# A nanobody on the loops and strands of a bacterial cupin

The surface our nanobody covers is built from the N-terminal tail of a bacterial cupin, several of its loops, and a patch of strand. It presents proline rings, exposed backbone and charged side chains.

The target: MHDRPKAIPTRQVSNERVIVTEWRFAPGAETGWHIHQHDYVVVPQTDGQLLLETTQGNRESQLHAGSSYAGLKGVEHNVVNATDHEVVFIEVEIL

The starting nanobody: EVQLVESGGGVVQPGGSLRLSCAASGFISVKNLMYWYRQAAGIERELIASIGSGGTTYYVDSVKGRFTISRDNSENTMYLQMNSLRAEDTGLYYCAALEFRTVGGTRTADYYWGQGTLVTVSS

Backbone model:
């Protein structure tokens, strides 16, 4: 399954309090399955739509640039850019 | 079932041009993306360009200005015009597709791959 487009993470901050990562998604790109090790905040830089693949079924998330939201430690999913344009968000993990 | 068939690969001199085609069939949803990937020997496949069913294009930096992706929805065919070819463009070029569908309120994203067409830029 390594043939799907991959989202590109860029670490911006890593210290004792936070990890800040820019996620840049080509159209249809995905993060890969992962389990969040920390509570986190998502700060969209673009509008967009995400398809969240989870063990409990797929979910949708609408992104609006500048409209942040939070997630919890323990969330397990794969995140897919469900649009035909580039999607970018910042993820702030709270240590 | 989506099927993708690439054509147009061949041998070309540096600075030359080629046009690749990908004939697609079997899309159920009008919402789909088509892609070109390339794979040089010993390297993972890399996305180089994509085009949505509405014509929105995306390119990676290494091909911007040299390659043009286009699509003819009436013929269900995608193209890649490759200009100013370089030795590092040599590789197996794959067509791929992503189809978004909604079934019973659940959205899915299904991926499909062609077999590839070889492009050789002689050095």
């Amino acid at each position: 399954m390594h043939d799907r487009p991959k989202a590109i993470p860029t670490r911006q901050v890593s210290n004792e309090r936070v990890i800040v990562t820019e996620w840049r998604f080509a159209p249809g790109a995905e993060t890969g399955w992962h389990i969040h090790q920390h509570d986190y905040v998502v700060v969209p830089q673009t509008d967009g739509q995400l398809l969240l693949e989870t063990t409990q079924g797929n979910r949708e998330s609408q992104l609006h640039a500048g409209s942040s939201y939070a997630g919890l430690k323990g969330v397990e999913h794969n995140v897919v850019n469900a649009t035909d344009h580039e999607v970018v968000f910042i993820e702030v993990e709270i240590l | 079932e989506v099927q993708l068939v690439e054509s147009g690969g061949g041998v070309v001199q540096p600075g030359g041009s080629l046009r690749l085609s990908c004939a697609a069939s079997g899309f159920i949803s009008v919402k789909n993306l088509m892609y070109w990937y390339r794979q040089a020997a010993g390297i993972e496949r890399e996305l180089i360009a994509s085009i949505g069913s509405g014509g929105t294009t995306y390119y990676v930096d290494s091909v911007k200005g040299r390659f043009t992706i286009s699509r003819d929805n009436s013929e269900n065919t995608m193209y890649l015009q490759m200009n100013s070819l370089r030795a590092e463009d040599t590789g197996l070029y794959y067509c791929a597709a992503l189809e978004f569908r909604t079934v019973g309120g659940t959205r899915t994203a299904d991926y499909y791959w062609g077999q590839g067409t070889l492009v050789t830029v002689s050095s």

All the structures and binding outcomes we look at are computed, and none is measured. Numbering is sequential along each chain and follows no antibody scheme. Each variant is made from, and compared with, the best sequence so far, which we call the working design.

## Around Pro27 and the N-terminal tail

We begin with two swaps, Y58R and L98Y. In the binder's CDR2, Tyr58 lies against target Ala26, Pro27 and Glu86, while Leu98 in CDR3 rests on target Gly28. The modelled interface deteriorates sharply. No reliable pose emerges, so we can neither inspect new contacts nor divide the blame.

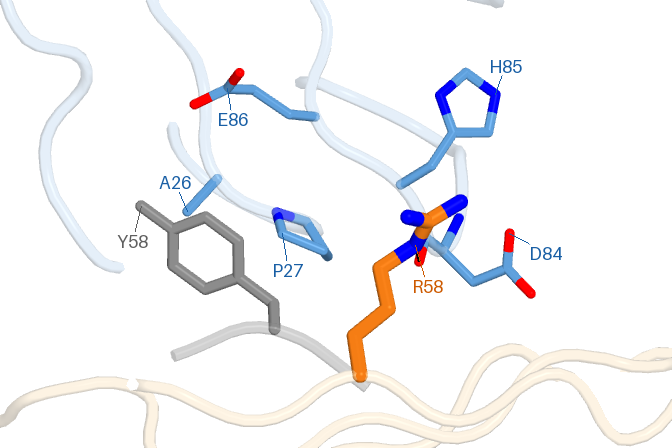
Y58R beside target Ala26, Pro27 and Glu86, with the old side chain gray, the new one orange and the target's residues blue. In every panel, a dashed line is a polar contact in that particular model; a bond that most other predictions lack is treated as absent in the text.

Next comes Y111Q in CDR3, where the tyrosine leans on target Arg4 and Pro5 and hydrogen-bonds to the backbone of Gly28. This variant is far superior by the score and becomes the working design. The glutamine only grazes target Asp3 and Arg4, but contacts appear elsewhere: binder Lys31 bonds to the backbone of target Ala82, binder Leu47 meets target Pro5, and binder Leu98 reaches target Arg4. Perhaps removing the bulky ring lets the whole nanobody settle against the tail.

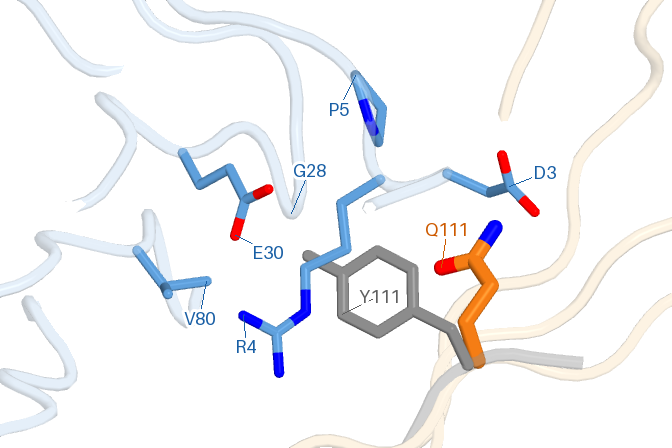
Y111Q with target Asp3, Arg4, Pro5 and Gly28.

Now take L33Y with A109L. Leu33 in CDR1 touches target Pro27 and Asp84, and Ala109 in CDR3 uses its backbone to bond to target Arg4. The pair is predicted to impair binding severely, and the binder cannot be placed with confidence. Both swaps add bulk, so crowding at either site is plausible.

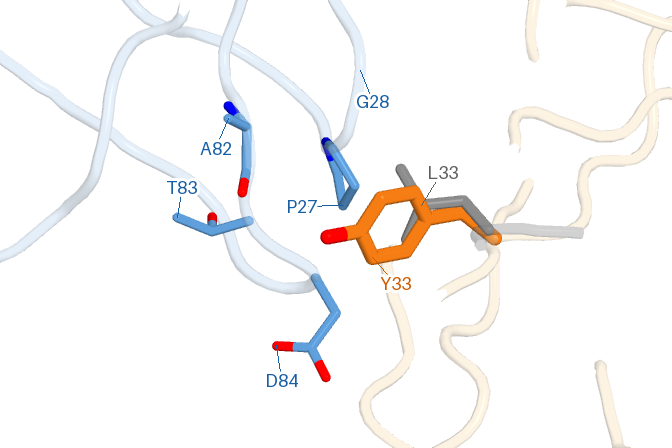
L33Y near target Pro27, Gly28 and Asp84.

Y58L changes only the binder tyrosine that covers target Ala26, Pro27 and Glu86. The result is far inferior by the score. Leucine scarcely reaches Pro27 and Glu86, and binder Thr56 loses its hydrogen bond to target Asp84, although binder Gln111 gains one to the backbone of target Arg4. Aromatic rings stack well on proline, and a shorter, branched side chain probably cannot cover the same patch.

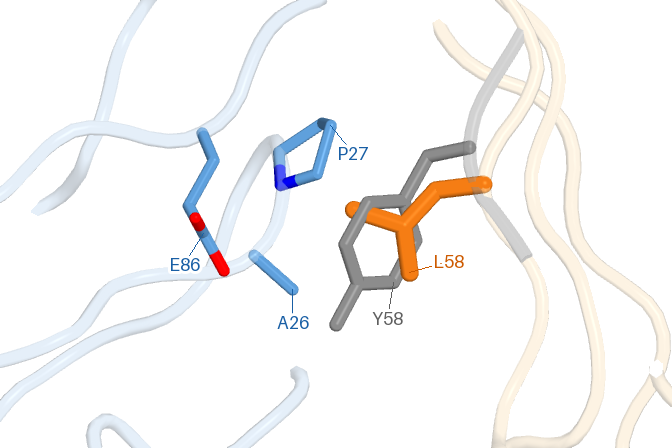
Y58L facing target Ala26, Pro27 and Glu86.

Our next pair, L98Y and T108S, lies within CDR3. Leu98 sits against target Arg4 and Gly28, and Thr108 brushes target Leu51 and Asn58. The modelled interface deteriorates greatly, leaving no trustworthy pose. Both variants containing L98Y fare this way, which suggests that the ring does not fit, though neither isolates it.

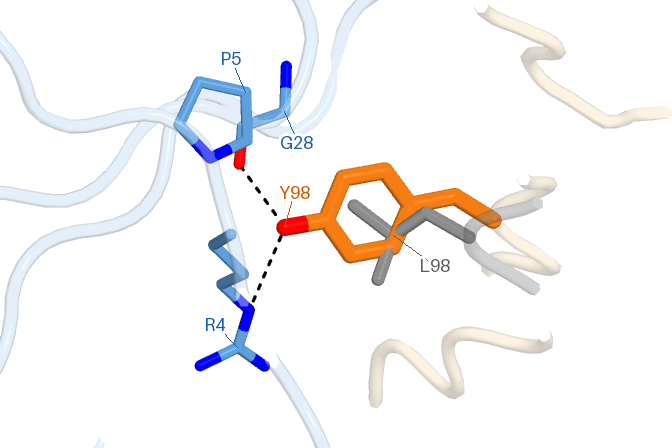
L98Y among target Arg4, Pro5 and Gly28.

## Ala82 and the strand patch

S50T and F100W alter a CDR2 serine that skims target Pro27 and a CDR3 phenylalanine that rests on target Ala82. Together they are predicted to impair binding heavily. The threonine now presses on Pro27, the tryptophan keeps Ala82, and binder Tyr37 gains contacts with target Arg4 and Pro5. However, binder Lys31 and Tyr35 lose their hydrogen bonds to the target backbone at Ala82 and Pro27. The extra volume may nudge the binder out of register.

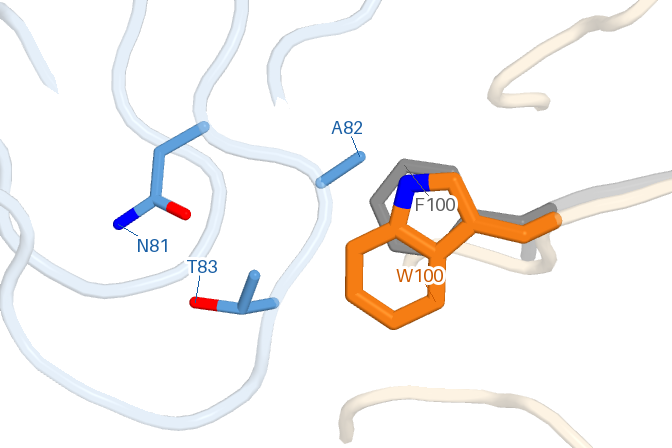
F100W beside target Asn81, Ala82 and Thr83.

What about T108L with A109D? Binder Thr108 lightly touches target Leu51 and Asn58, and binder Ala109 has its backbone bond to target Arg4. The variant is inferior by the score. The new leucine takes over that bond and lies against target Arg4 and Val80, while the aspartate hardly meets Arg4 despite their opposite charges. Binder Thr106 leaves target Asn58, and binder Arg107 loses its packing and salt bridge with target Glu60. The loop seems to shift toward the tail at the expense of the strands.

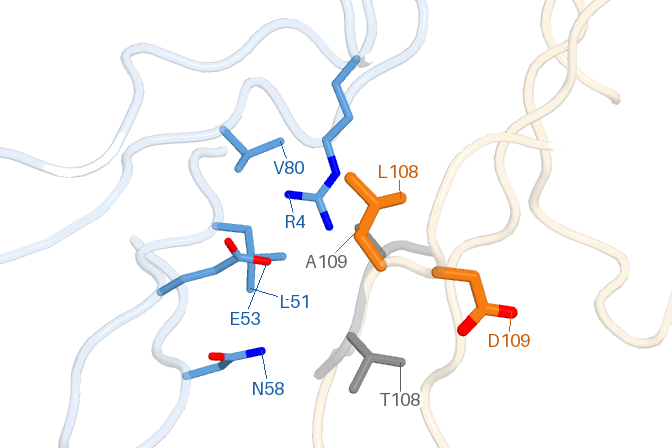
T108L and A109D with target Arg4, Leu51, Asn58 and Val80.

Consider S50F together with R107H. Binder Ser50 just reaches target Pro27. Binder Arg107 lies along target Leu51 and Glu60, forms a salt bridge with the latter, and bonds through its backbone to target Asn58. Here the modelled interface deteriorates markedly. The phenylalanine covers target Ala26 and Pro27, and the histidine adds target Arg59 while keeping all the arginine's contacts except the salt bridge. Among other shifts, binder Thr106 leaves target Asn58. Losing the charge pair may matter, as may the bulk at position 50.

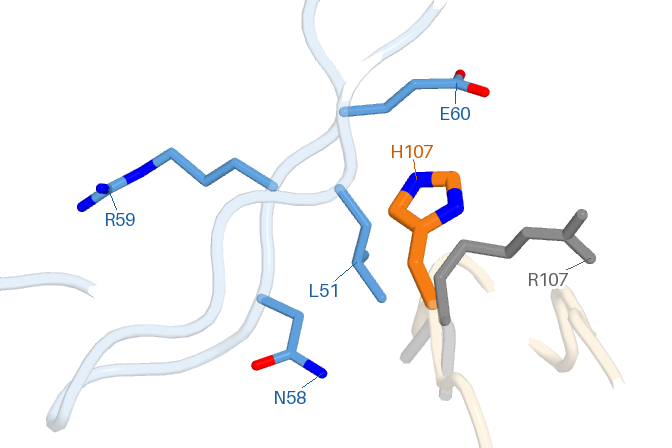
R107H against target Leu51, Asn58, Arg59 and Glu60.

## From the tail across to the acidic residues

With L98M and Q111Y, we replace the binder leucine on target Arg4 and Gly28 and the glutamine that grazes target Asp3 and Arg4. By the score, this is far inferior. Methionine keeps the leucine's partners and tyrosine packs more fully on Asp3 and Arg4, so the contacts alone do not explain the drop. It agrees with the earlier preference for glutamine over tyrosine, though methionine may contribute.

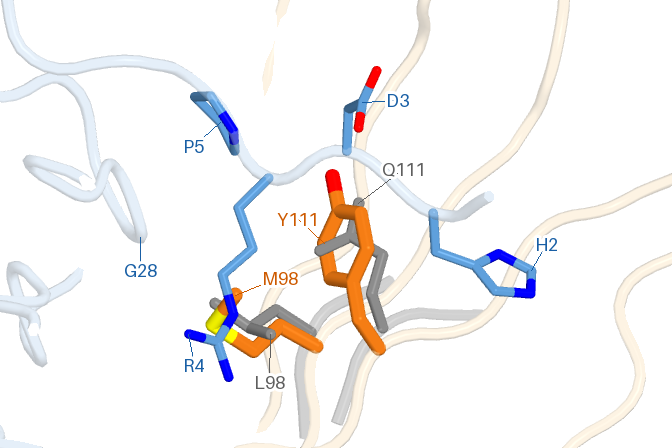
Q111Y and L98M near target Asp3, Arg4, Pro5 and Gly28.

L33I comes with Q111D, changing the binder leucine on target Pro27 and Asp84 and that same glutamine beside the tail. The combination is predicted to impair binding. Both new residues keep the old contacts, so the cause is unclear. Isoleucine's branching could fit less well, or the aspartate could be repelled by target Asp3.

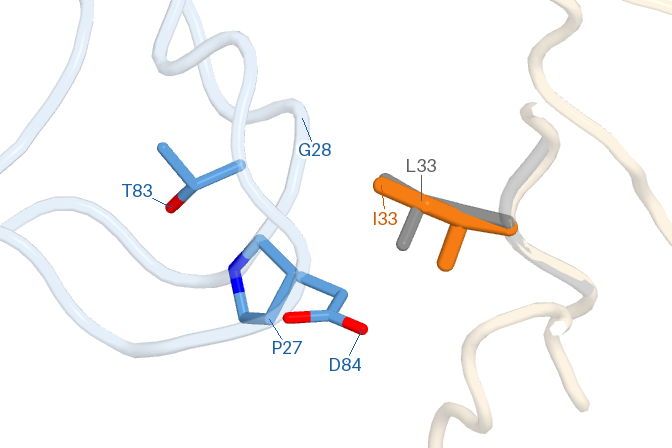
L33I with target Pro27, Gly28, Thr83 and Asp84.

Now we pair Y58K with R107E. Binder Tyr58 covers target Ala26, Pro27 and Glu86, and binder Arg107 engages target Leu51, Asn58 and Glu60. The modelled interface deteriorates drastically, with no dependable pose. Removing the ring and putting a negative charge near Glu60 are both plausible causes.

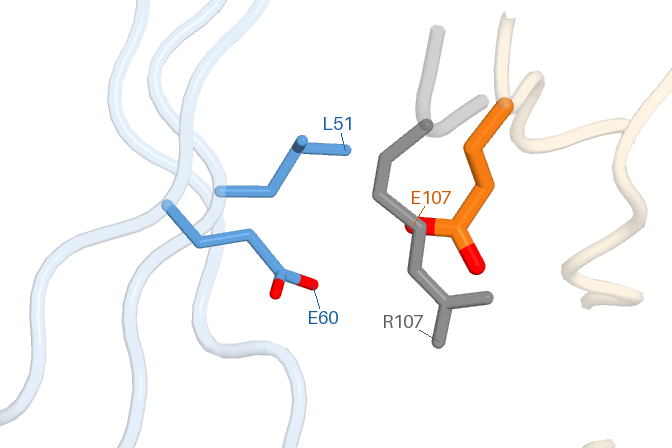
R107E, with the variant laid onto the working design's pose, beside target Leu51 and Glu60.

## The rim and the edge at Asn58

T102R changes a CDR3 threonine that has no lasting contact with the target. The score is essentially unchanged, and we keep the working design. The arginine finds no steady partner either, presumably remaining in solvent.

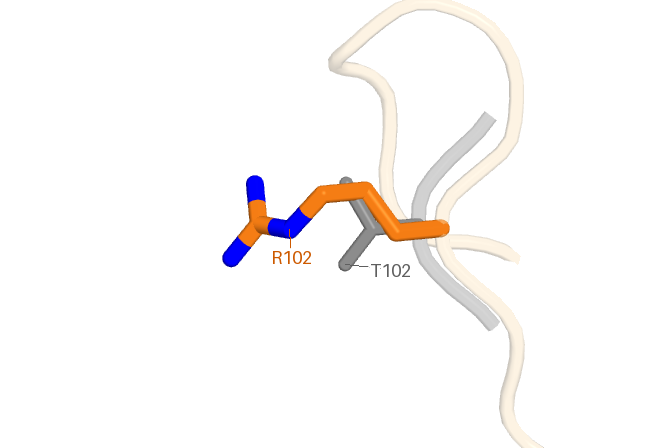
T102R, with no target residue near enough to draw.

K31D and T106E introduce two acids. Lys31 in CDR1 bonds to the backbone of target Ala82, and Thr106 in CDR3 rests on target Asn58. The modelled interface improves, and both swaps enter the working design. The aspartate has no steady contact, but the glutamate lies against Asn58 and hydrogen-bonds to both its side chain and its backbone. That longer polar reach is a likely source of the gain, although the two swaps are not tested apart.

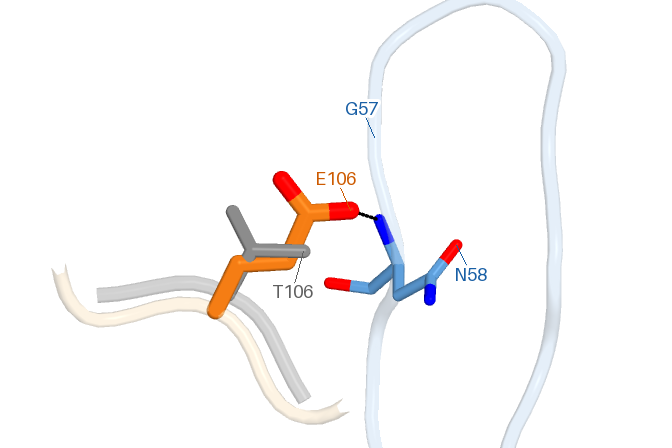
T106E alongside target Gly57 and Asn58.

## The loops at Gly28 and Asp84

L98R puts a charge where the binder's leucine meets target Arg4 and Gly28. This swap is predicted to impair binding greatly. The arginine bonds to the Gly28 backbone and forms a salt bridge with target Glu30, but it also sits close to the positive Arg4. Binder Leu47 and Ala109 lose their hold on the tail, even as binder Trp113 gains a bond there. Repulsion and extra length probably outweigh the new bonds.

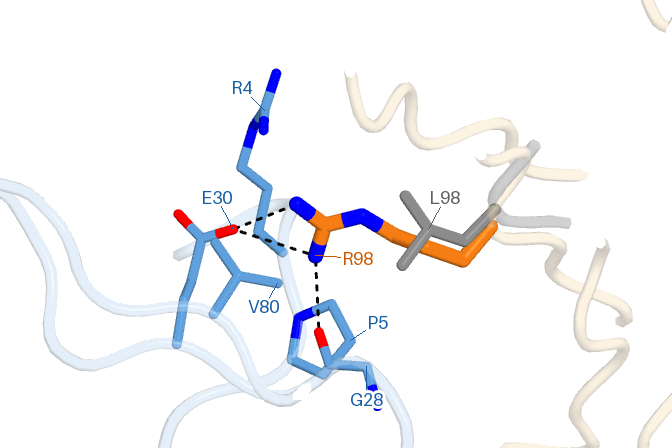
L98R among target Arg4, Pro5, Gly28 and Glu30.

In CDR2, T56I replaces a threonine that both touches and hydrogen-bonds to target Asp84. Predicted binding stays about level, so the swap is not carried forward. Isoleucine keeps the packing without the bond, which suggests that this bond adds little, or that the larger side chain makes up for it.

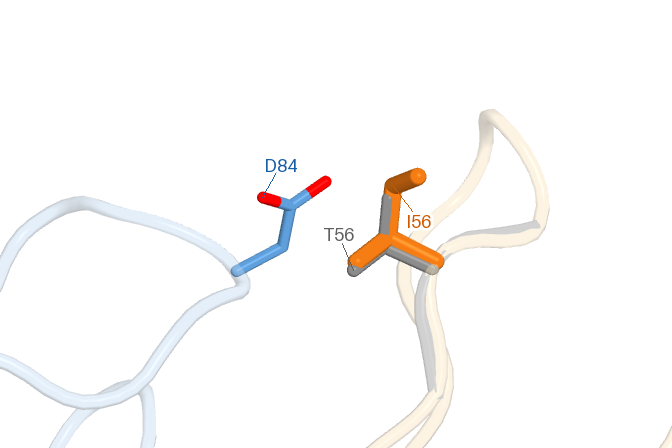
T56I next to target Asp84.

T56Y and L98H place rings at both sites, where binder Thr56 meets target Asp84 and binder Leu98 meets target Arg4 and Gly28. The variant comes out far inferior by the score, and its pose is uncertain. This fits a need for leucine at 98, but the tyrosine could also be responsible.

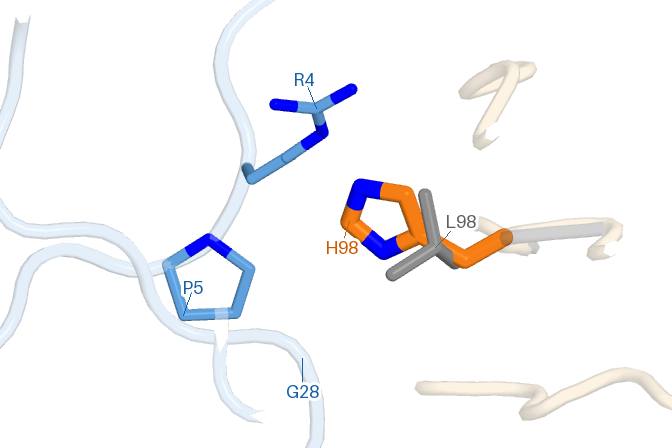
L98H, with the variant laid onto the working design's pose, near target Arg4, Pro5 and Gly28.

## CDR3 between the tail and the strands

T102R returns, now with Q111S. Binder Thr102 still has no steady partner, while binder Gln111 at this point rests against target Asp3 and Arg4. The pair is predicted to improve binding and joins the working design. This time the arginine forms a salt bridge with target Glu60. The serine only skims target His2, Asp3 and Arg4, and binder Arg107 gains a hydrogen bond to target Gln49. Since T102R alone makes no clear difference in the earlier design, the smaller serine or the intervening acidic swaps may help the arginine reach Glu60.

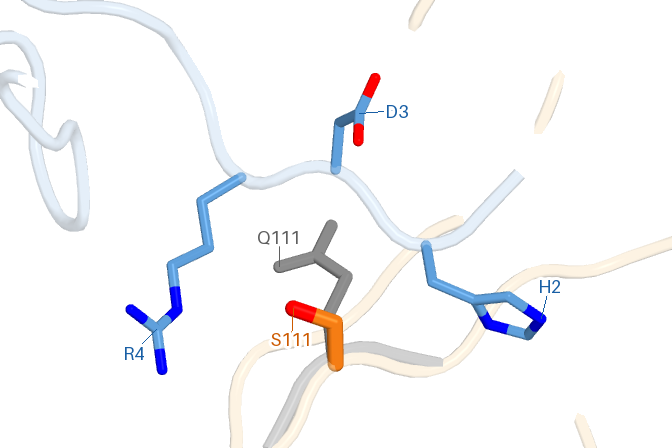
Q111S beside target His2, Asp3 and Arg4.

Take L33Y with R107W. Binder Leu33 lies on target Pro27 and Asp84, and binder Arg107 bonds to target Gln49 and Asn58 while touching Glu60. The modelled interface deteriorates severely, and no pose is convincing. Either ring might crowd its site, and tryptophan also lacks arginine's charge and flexible reach.

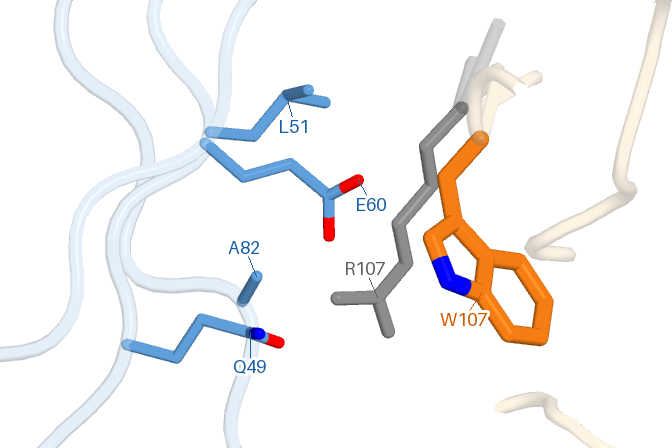
R107W, with the variant laid onto the working design's pose, near target Gln49, Leu51, Glu60 and Ala82.

## The whole interface

The best design overall carries K31D, T102R, T106E and Y111S relative to the start. It is far superior to the start by the score, and its interface is predicted with confidence.

Its sequence: EVQLVESGGGVVQPGGSLRLSCAASGFISVDNLMYWYRQAAGIERELIASIGSGGTTYYVDSVKGRFTISRDNSENTMYLQMNSLRAEDTGLYYCAALEFRRVGGERTADSYWGQGTLVTVSS

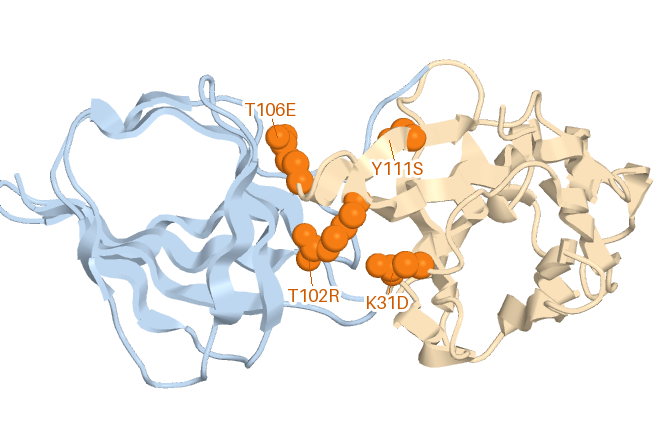
The whole final complex, with the target pale blue, the binder pale orange and the side chains that differ from the start as orange spheres.

So what does this cupin want from a binder? Around its Pro27 and Gly28, the predictions favor closely fitted aromatic and hydrophobic side chains: binder Tyr58 and Leu98, the two best supported by single swaps, alongside Leu33 and Tyr35. Binder Phe100 covers target Ala82, and binder position 56 accepts either threonine or isoleucine against target Asp84.

On the strands, the predictions favor long polar side chains, with binder Glu106 bonding to target Asn58 and binder Arg102 and Arg107 engaging target Glu60 and Gln49. Beside the tail they favor a modest, neutral residue at binder position 111, with binder Leu47, Ala109 and Trp113 holding the tail itself.

They argue against tyrosine at binder position 111, arginine at 98 and loss of the ring at 58. Variants that enlarge binder positions 33 or 50, or replace Arg107, also fare poorly, though always in company with another swap. Throughout, a new contact has to be weighed against what the rest of the modelled interface gives up.